Student: What is the target, and where does the binder sit?

Tutor: It is a peptidoglycan-binding protein from Streptomyces, possibly just one domain. The site spans a helix and neighbouring loops, mixing nonpolar patches with polar groups.

Student: The target sequence is MASSSKIRSVLRRTAVPLTATLLALGISVSMATPASASNSYNGNAYIQGTGTFTDDWTDEGVVAEFGGYNRNSNATCLWQKIVFWADSSSGGHRDQIDGYFGHNTTLATHSWQANYMSPTAADGSVGKNTWAAAGKRLRDTDGDGTVDKYDGRYRDIAISRVNGVYHFADADGNDRKASYDARTCTIV

The starting design, a 67-residue minibinder, is MTEAEKAKEELYDALEKEFAKLRPDVPPGEQIDPEAKQEIYRKAFIEFFKKYPDLSVEDLLSDDEDR

Co-folded model of the target and the binder:
Amino acid sequence: MASSSKIRSVLRRTAVPLTATLLALGISVSMATPASASNSYNGNAYIQGTGTFTDDWTDEGVVAEFGGYNRNSNATCLWQKIVFWADSSSGGHRDQIDGYFGHNTTLATHSWQANYMSPTAADGSVGKNTWAAAGKRLRDTDGDGTVDKYDGRYRDIAISRVNGVYHFADADGNDRKASYDARTCTIV
Amino acid sequence: MTEAEKAKEELYDALEKEFAKLRPDVPPGEQIDPEAKQEIYRKAFIEFFKKYPDLSVEDLLSDDEDR
């Protein structure tokens, strides 16, 4: 039996709906906090890890051209060295290894993911699954218990971990921290 | 303009349009939902290579990264 008391719930003062709406909107607004300079899952400013290095890249952050992910970074530069140099058969796109995630980097990322992950993973952005796939190429070749290279399909990248922070040789051979925020990896 | 250059512009125009629908004024450093990002990219690349099946990524690379 339908109760007619629902009809008598006329628009009394709108305090209850108004109050709930304002609280919900307030909570939603606070969720718009600007992303930290780090795009890593745990808020770190660098690609980093402690202990065993083989899982260090399984929780790293996003670098991408679109979507508000920091596209200007040495983390981008490291990624560019992977896709344009280490895992590129030609190695001829050195000018793209500059720390700016632009159109060419998105295209090369898509191709890398299609070749070394799967067609369904090939979205052109570098998320934690893409970093994890690349991290399987990290090596300890000098036997000291820590990482010393990315073992590329065609060329290696010199890698080190100093106080947990990843360092790599950029396209000019200069040592760079793999920062999500700083971009010092520039070819002029 | 070459066919490859025109196709590349179409791809990036489509991506920019789709991201603008989610957040027309996304501030620097603010991130779109990761699943929405992945779907926009994946759909755009599927449609792109369906339209341009003879182009390769190498055909699309240029010296101008900002394009």

Tutor: Every structure and binding outcome here is computed, and none is measured. Each variant is compared with the parent, the best design so far.

Student: What does p.Tyr41Lys do in the binder's second helix?

Tutor: It underperforms in silico. Tyr41 hydrogen-bonds to the backbone of target Phe66 and rests against Phe66, Thr106, Asp123 and Ser125. The variant has no reliable pose, perhaps because a charge suits this partly nonpolar spot poorly.

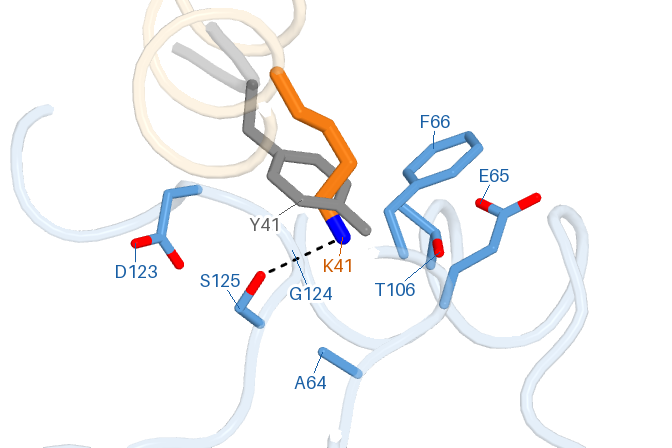
Binder p.Tyr41Lys near target Phe66, Thr106 and Asp123, with the old side chain gray, the new one orange and target residues blue. Only one of the repeated predictions is pictured each time, with dashes for its possible hydrogen bonds; a bond that most other predictions lack is treated as absent in the text.

Student: And p.Leu11Met, in the first helix?

Tutor: Predicted affinity decreases. Leu11 only grazes target Leu107, which hardly explains why the methionine variant cannot be placed with confidence.

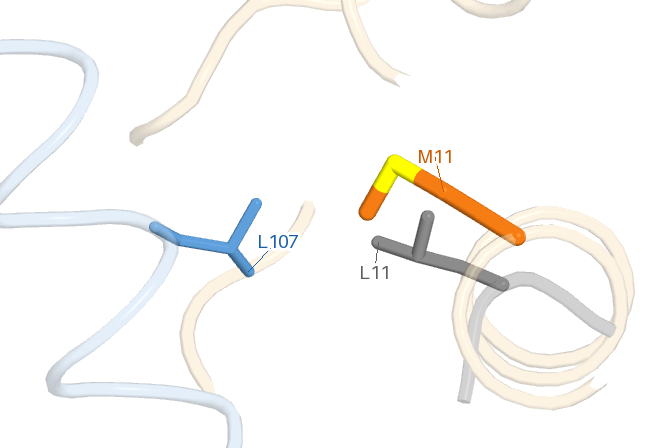
Binder p.Leu11Met beside target Leu107.

Student: What about p.Leu60Met with p.Arg67Phe, in the binder's tail?

Tutor: The pair underperforms in silico. In the parent, Leu60 leans on target Leu107 and Arg67 brushes target His103. The new arrangement is uncertain, and either swap could be responsible.

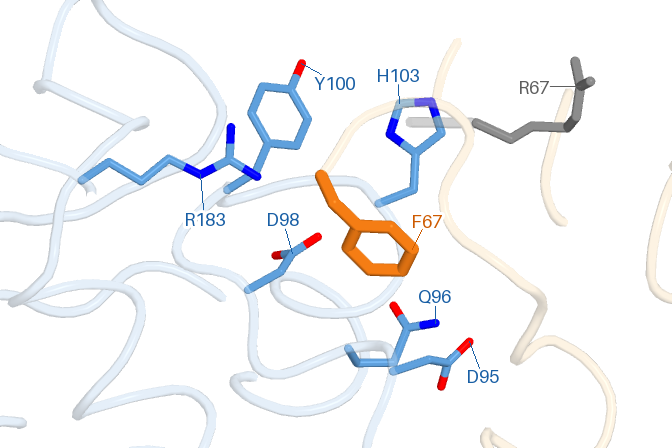
Binder p.Arg67Phe, laid onto the parent's pose, near target Asp95, Tyr100 and His103.

Student: How does p.Leu60Phe fare?

Tutor: Predicted affinity decreases sharply, and no dependable pose emerges. A rigid ring may not fit where leucine meets target Leu107, even though both side chains are hydrophobic.

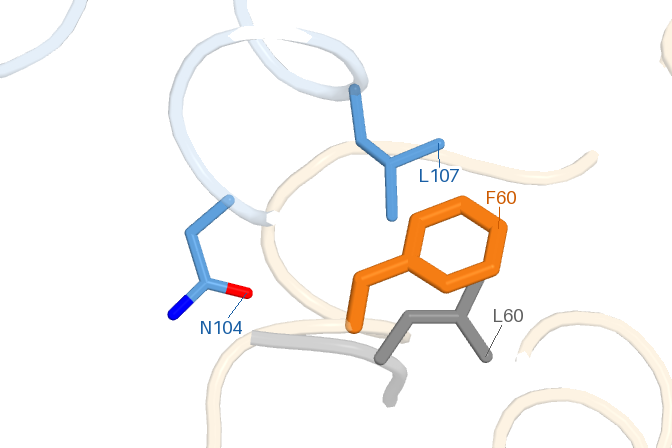
Binder p.Leu60Phe beside target Asn104 and Leu107.

Student: And p.Phe45Tyr, in the second helix?

Tutor: It underperforms heavily in silico. Phe45 nestles against target Thr106, Leu107, His110 and Asp123, while the variant's placement is unresolved. The added hydroxyl may be crowded, or buried without a partner.

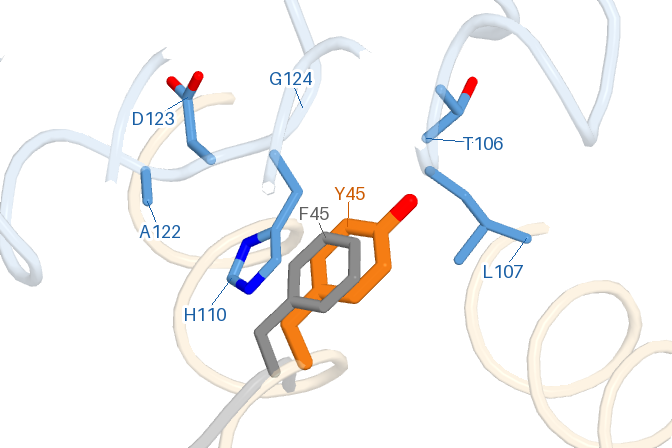
Binder p.Phe45Tyr among target Thr106, Leu107, His110 and Asp123.

Student: What comes of p.Gln38Leu with p.Glu65Thr?

Tutor: Predicted affinity decreases, with no trustworthy pose. The binder's helical Gln38 lies against target Asp123, while its tail residue Glu65 has no lasting contact. Leucine may be a poor neighbour for a carboxylate, but neither swap is isolated.

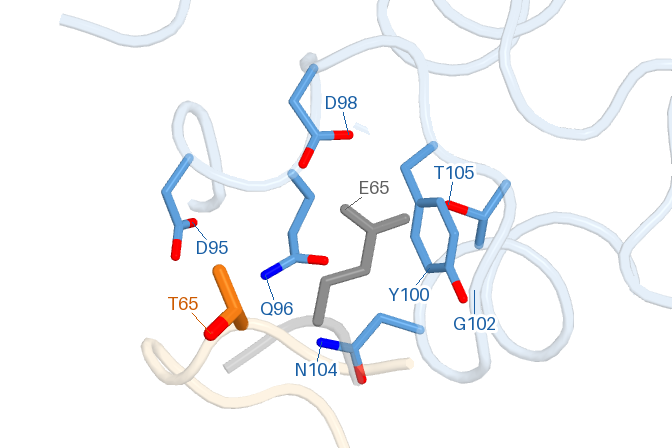
Binder p.Glu65Thr near target Asp95, Gln96 and Asn104.

Student: Take p.Glu30Asp with p.Gln31Gly, in the loop between the helices.

Tutor: Together they underperform in silico, and the docking becomes uncertain. Glu30 only skims the target, but Gln31 hydrogen-bonds to target Asn39 and touches Ala35 and Tyr69. Glycine removes that side chain and may loosen the loop, though the aspartate could also contribute.

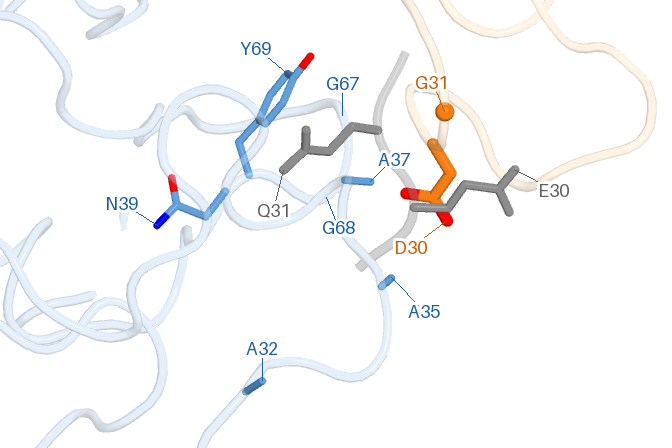
Binder p.Glu30Asp and p.Gln31Gly near target Ala35, Asn39 and Tyr69.

Student: What does p.Leu61Arg do in the tail?

Tutor: Predicted affinity decreases steeply. Leu61 tucks against target His93, Asn104 and Leu107. The arginine variant finds no convincing position, plausibly because a long, charged side chain is costly to bury there.

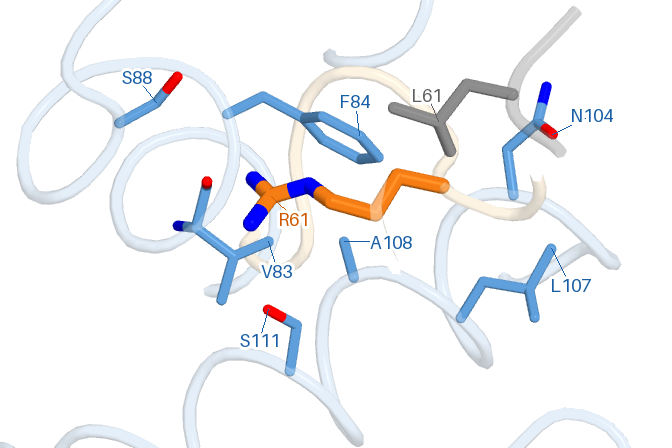
Binder p.Leu61Arg, laid onto the parent's pose, near target Asn104, Leu107 and Ala108.

Student: And p.Glu30Gln with p.Leu60Phe?

Tutor: This variant underperforms by a wide margin in silico, without a reliable pose. Glu30 is peripheral, whereas Leu60 contacts target Leu107. The phenylalanine swap alone does similar damage, so it is the likelier cause.

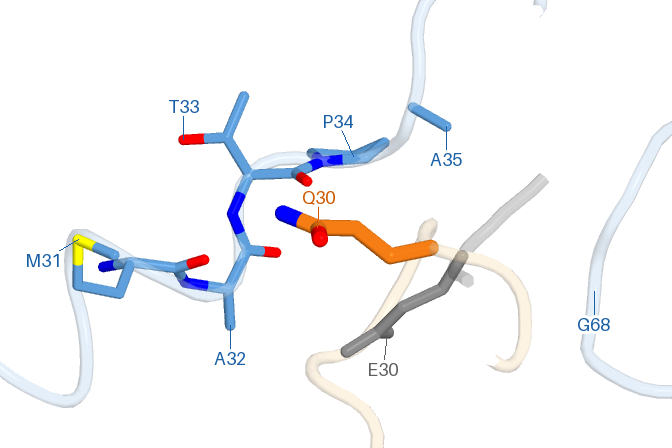
Binder p.Glu30Gln, laid onto the parent's pose, near target Ala32, Ala35 and Gly68.

Student: What about p.Tyr12Phe, in the first helix?

Tutor: Predicted affinity increases greatly, and this becomes the parent. Tyr12 lies against target Glu65, Phe66, His103 and Thr106, hydrogen-bonding to the His103 backbone. Phe12 gives up that bond, keeps those neighbours and adds target Leu107. Snug nonpolar packing seems worth more here than the hydroxyl, whose burial means shedding water.

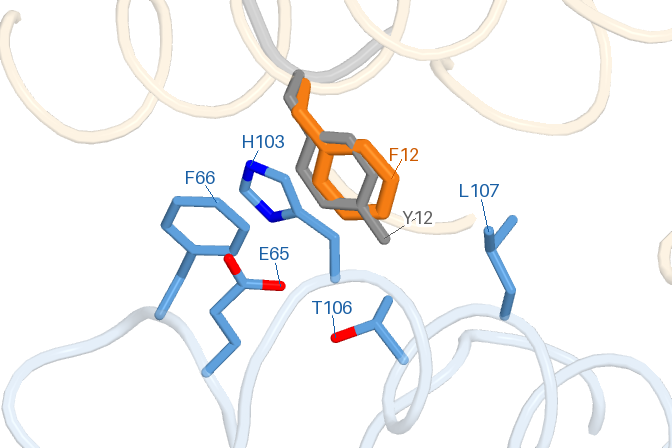
Binder p.Tyr12Phe among target Glu65, Phe66, His103, Thr106 and Leu107.

Student: How does p.Asp33Pro fare, just before the second helix?

Tutor: It underperforms in silico. Asp33 has no persistent target contact. Pro33 grazes target Tyr69, while binder Tyr41 loses touch with target Gly124. Proline might disturb the start of the helix, but the contacts say little.

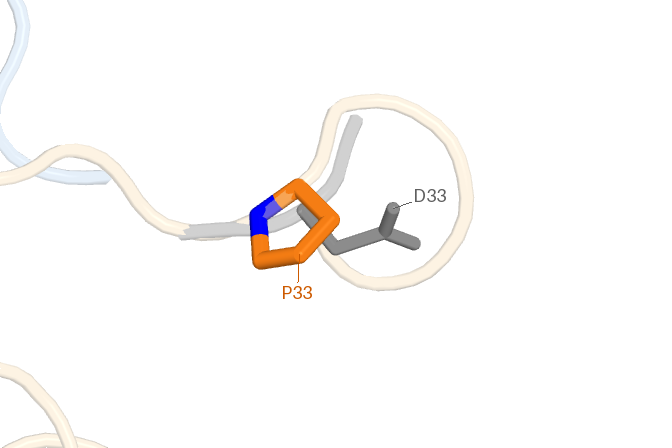
Binder p.Asp33Pro, with no target residue close enough to draw.

Student: And p.Phe19Tyr with p.Arg23Leu, in the first helix?

Tutor: Predicted affinity decreases. Tyr19 keeps the packing against target Phe66 and Gly67 and adds a hydrogen bond to the Gly67 backbone. Leu23 brushes target Ala2 and Ser4 instead of Gly67 and Gly68. The binder shifts, and its Arg42 reaches target Thr120, but its Ile32 loses both backbone bond and packing with Gly67, and its Lys37 leaves target Tyr69. Those losses may outweigh the gains.

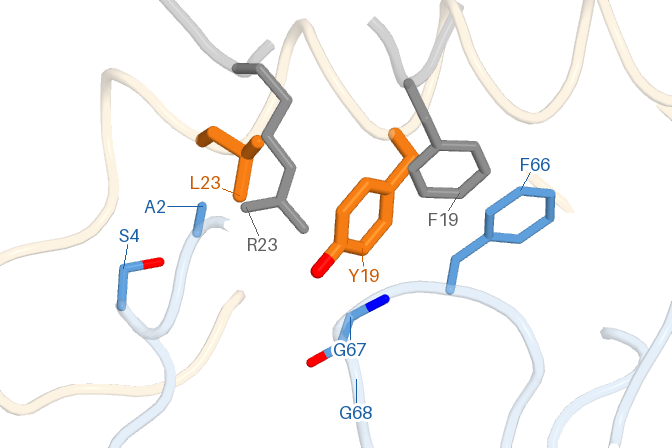
Binder p.Phe19Tyr and p.Arg23Leu with target Ala2, Ser4, Phe66 and Gly67.

Student: What follows from p.Phe45Met with p.Phe49Val?

Tutor: The pair underperforms in silico. Of Phe45's target neighbours, Met45 keeps only His110, and Val49 loses Phe49's light touch on that histidine. Binder Ile32 also loses its backbone bond to target Gly67. The smaller side chains probably cover the target helix less well.

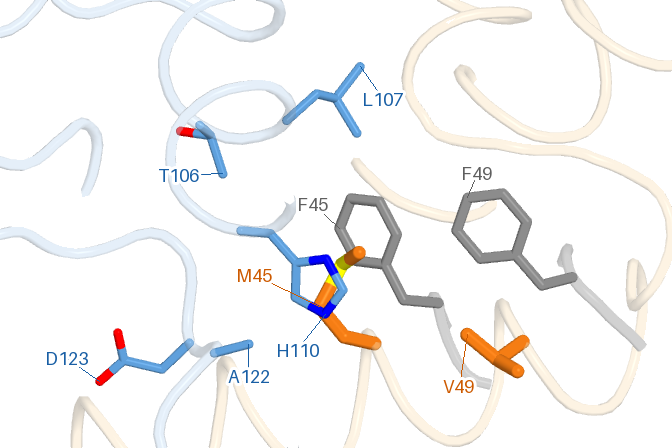
Binder p.Phe45Met and p.Phe49Val near target Thr106, Leu107, His110 and Asp123.

Student: And p.Glu16Asp, in the first helix?

Tutor: Predicted affinity is essentially unchanged, so the parent stays. Glu16 rests on target Phe66, which the shorter aspartate scarcely reaches. That contact appears dispensable.

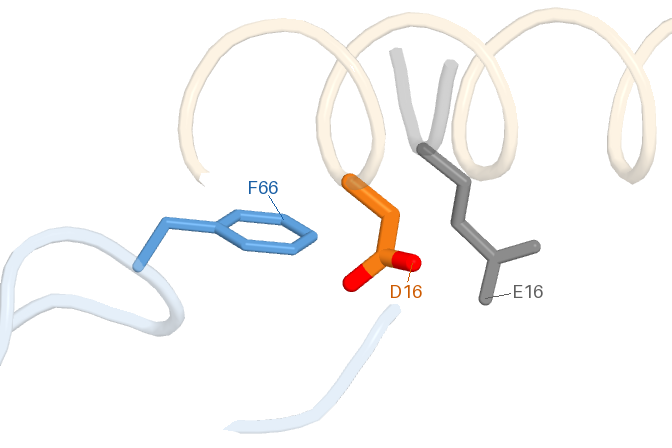
Binder p.Glu16Asp beside target Phe66.

Student: What about p.Arg23Gln with p.Asp66Ala?

Tutor: They perform about level with the parent in silico and are not kept. Gln23 loses arginine's faint contact with target Gly67 and Gly68. In the tail, Ala66 skims target His103 instead of Gln96 and Asn104. Both positions seem marginal.

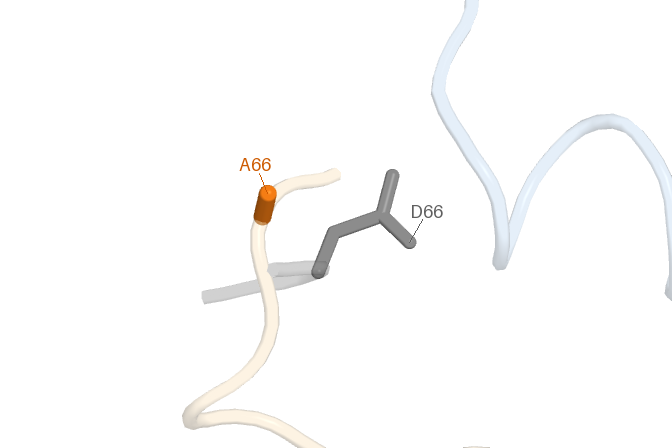
Binder p.Asp66Ala, with the parent laid onto the new pose and no target residue close enough to draw.

Student: How does p.Leu60Ile do?

Tutor: Predicted affinity decreases. Like leucine, Ile60 meets target Leu107, and binder Arg67 even gains a hydrogen bond to the backbone of target Asp95. The contacts don't explain the drop, though branching nearer the backbone may fit the tail less well.

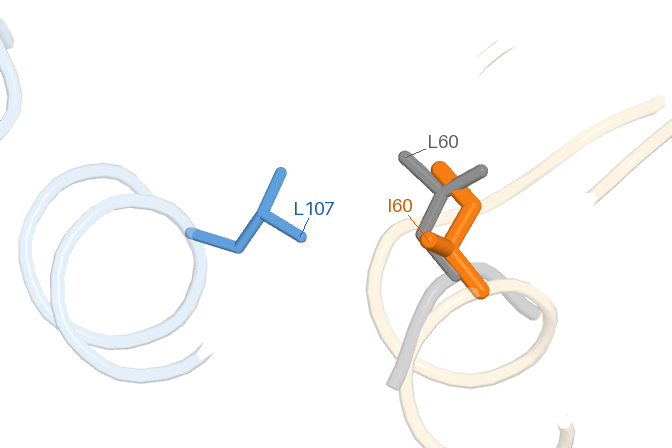
Binder p.Leu60Ile beside target Leu107.

Student: And p.Lys37Gln with p.Tyr41Met, in the second helix?

Tutor: This variant outperforms the parent in silico and replaces it. Met41 still packs against target Phe66 and Asp123, but loses Gly124, Ser125 and tyrosine's hydrogen bond to the Phe66 backbone. Gln37 now bonds to that backbone, keeping lysine's bond to Ser125 while leaving Tyr69. Binder Pro34 also settles against the target's Tyr41 and Val62. The swaps seem to divide the polar and nonpolar work, so neither gets sole credit.

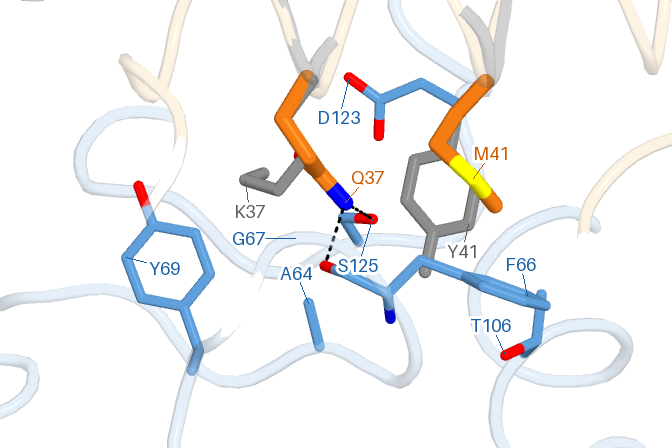
Binder p.Lys37Gln and p.Tyr41Met, with the parent laid onto the new pose, near target Phe66, Tyr69, Asp123 and Ser125.

Student: What does p.Arg42Tyr with p.Leu60Lys do?

Tutor: Predicted affinity decreases substantially. In the second helix, Tyr42 presses on target Thr120, which arginine only brushes. Lys60 still meets target Leu107, and binder Lys8 gains target His103. However, binder Pro34 loses the target's Tyr41 and Val62, and binder Gln38 loses Asp123. A charge beside Leu107 may be unfavorable, but the swaps' effects cannot be separated.

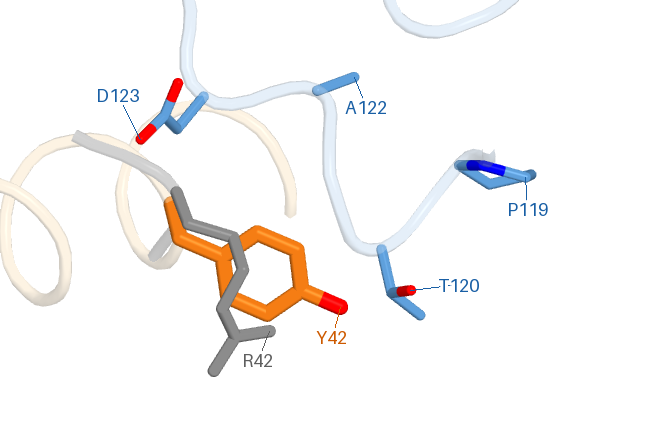
Binder p.Arg42Tyr near target Thr120 and Asp123.

Student: Which design is best overall?

Tutor: The one carrying p.Tyr12Phe, p.Lys37Gln and p.Tyr41Met, which far outperforms the start in silico and has a confidently modelled interface. Its sequence is MTEAEKAKEELFDALEKEFAKLRPDVPPGEQIDPEAQQEIMRKAFIEFFKKYPDLSVEDLLSDDEDR

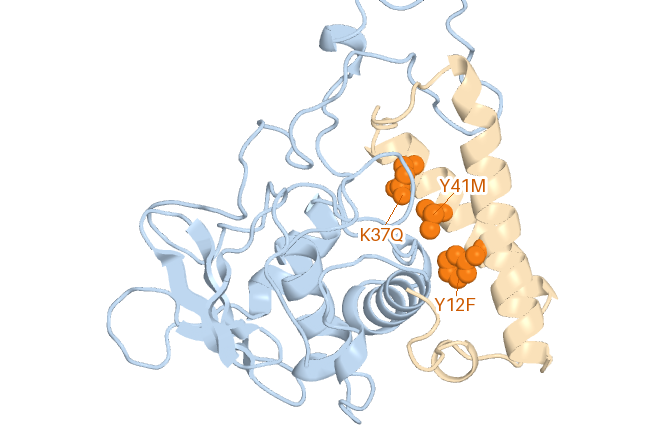
The final complex, with the target pale blue, the binder pale orange and side chains differing from the start as orange spheres.

Student: So what does this target want from a binder?

Tutor: The predictions favor well-fitted nonpolar side chains around target Phe66 and Leu107. On the binder, that means phenylalanine at 12, bridging both, phenylalanine at 45, and leucine at 60 and 61. Leu15 and Phe19 also cover target Phe66, as does Met41, favored in combination with Gln37.

Polar groups secure the edges in the model. Binder Gln37 bonds to the target's Phe66 backbone and Ser125, Gln31 to Asn39, the Ile32 backbone to Gly67, and Lys8 and Ser62 to Asn104. Binder positions 16, 23 and 66 tolerate some change.

The predictions argue against hydroxyls on the rings at binder positions 12 and 45, lysine at 41, arginine at 61, proline at 33, and reshaping Leu11 or Leu60. They favor close packing with the loop's backbone bonds intact over simply adding hydrogen bonds.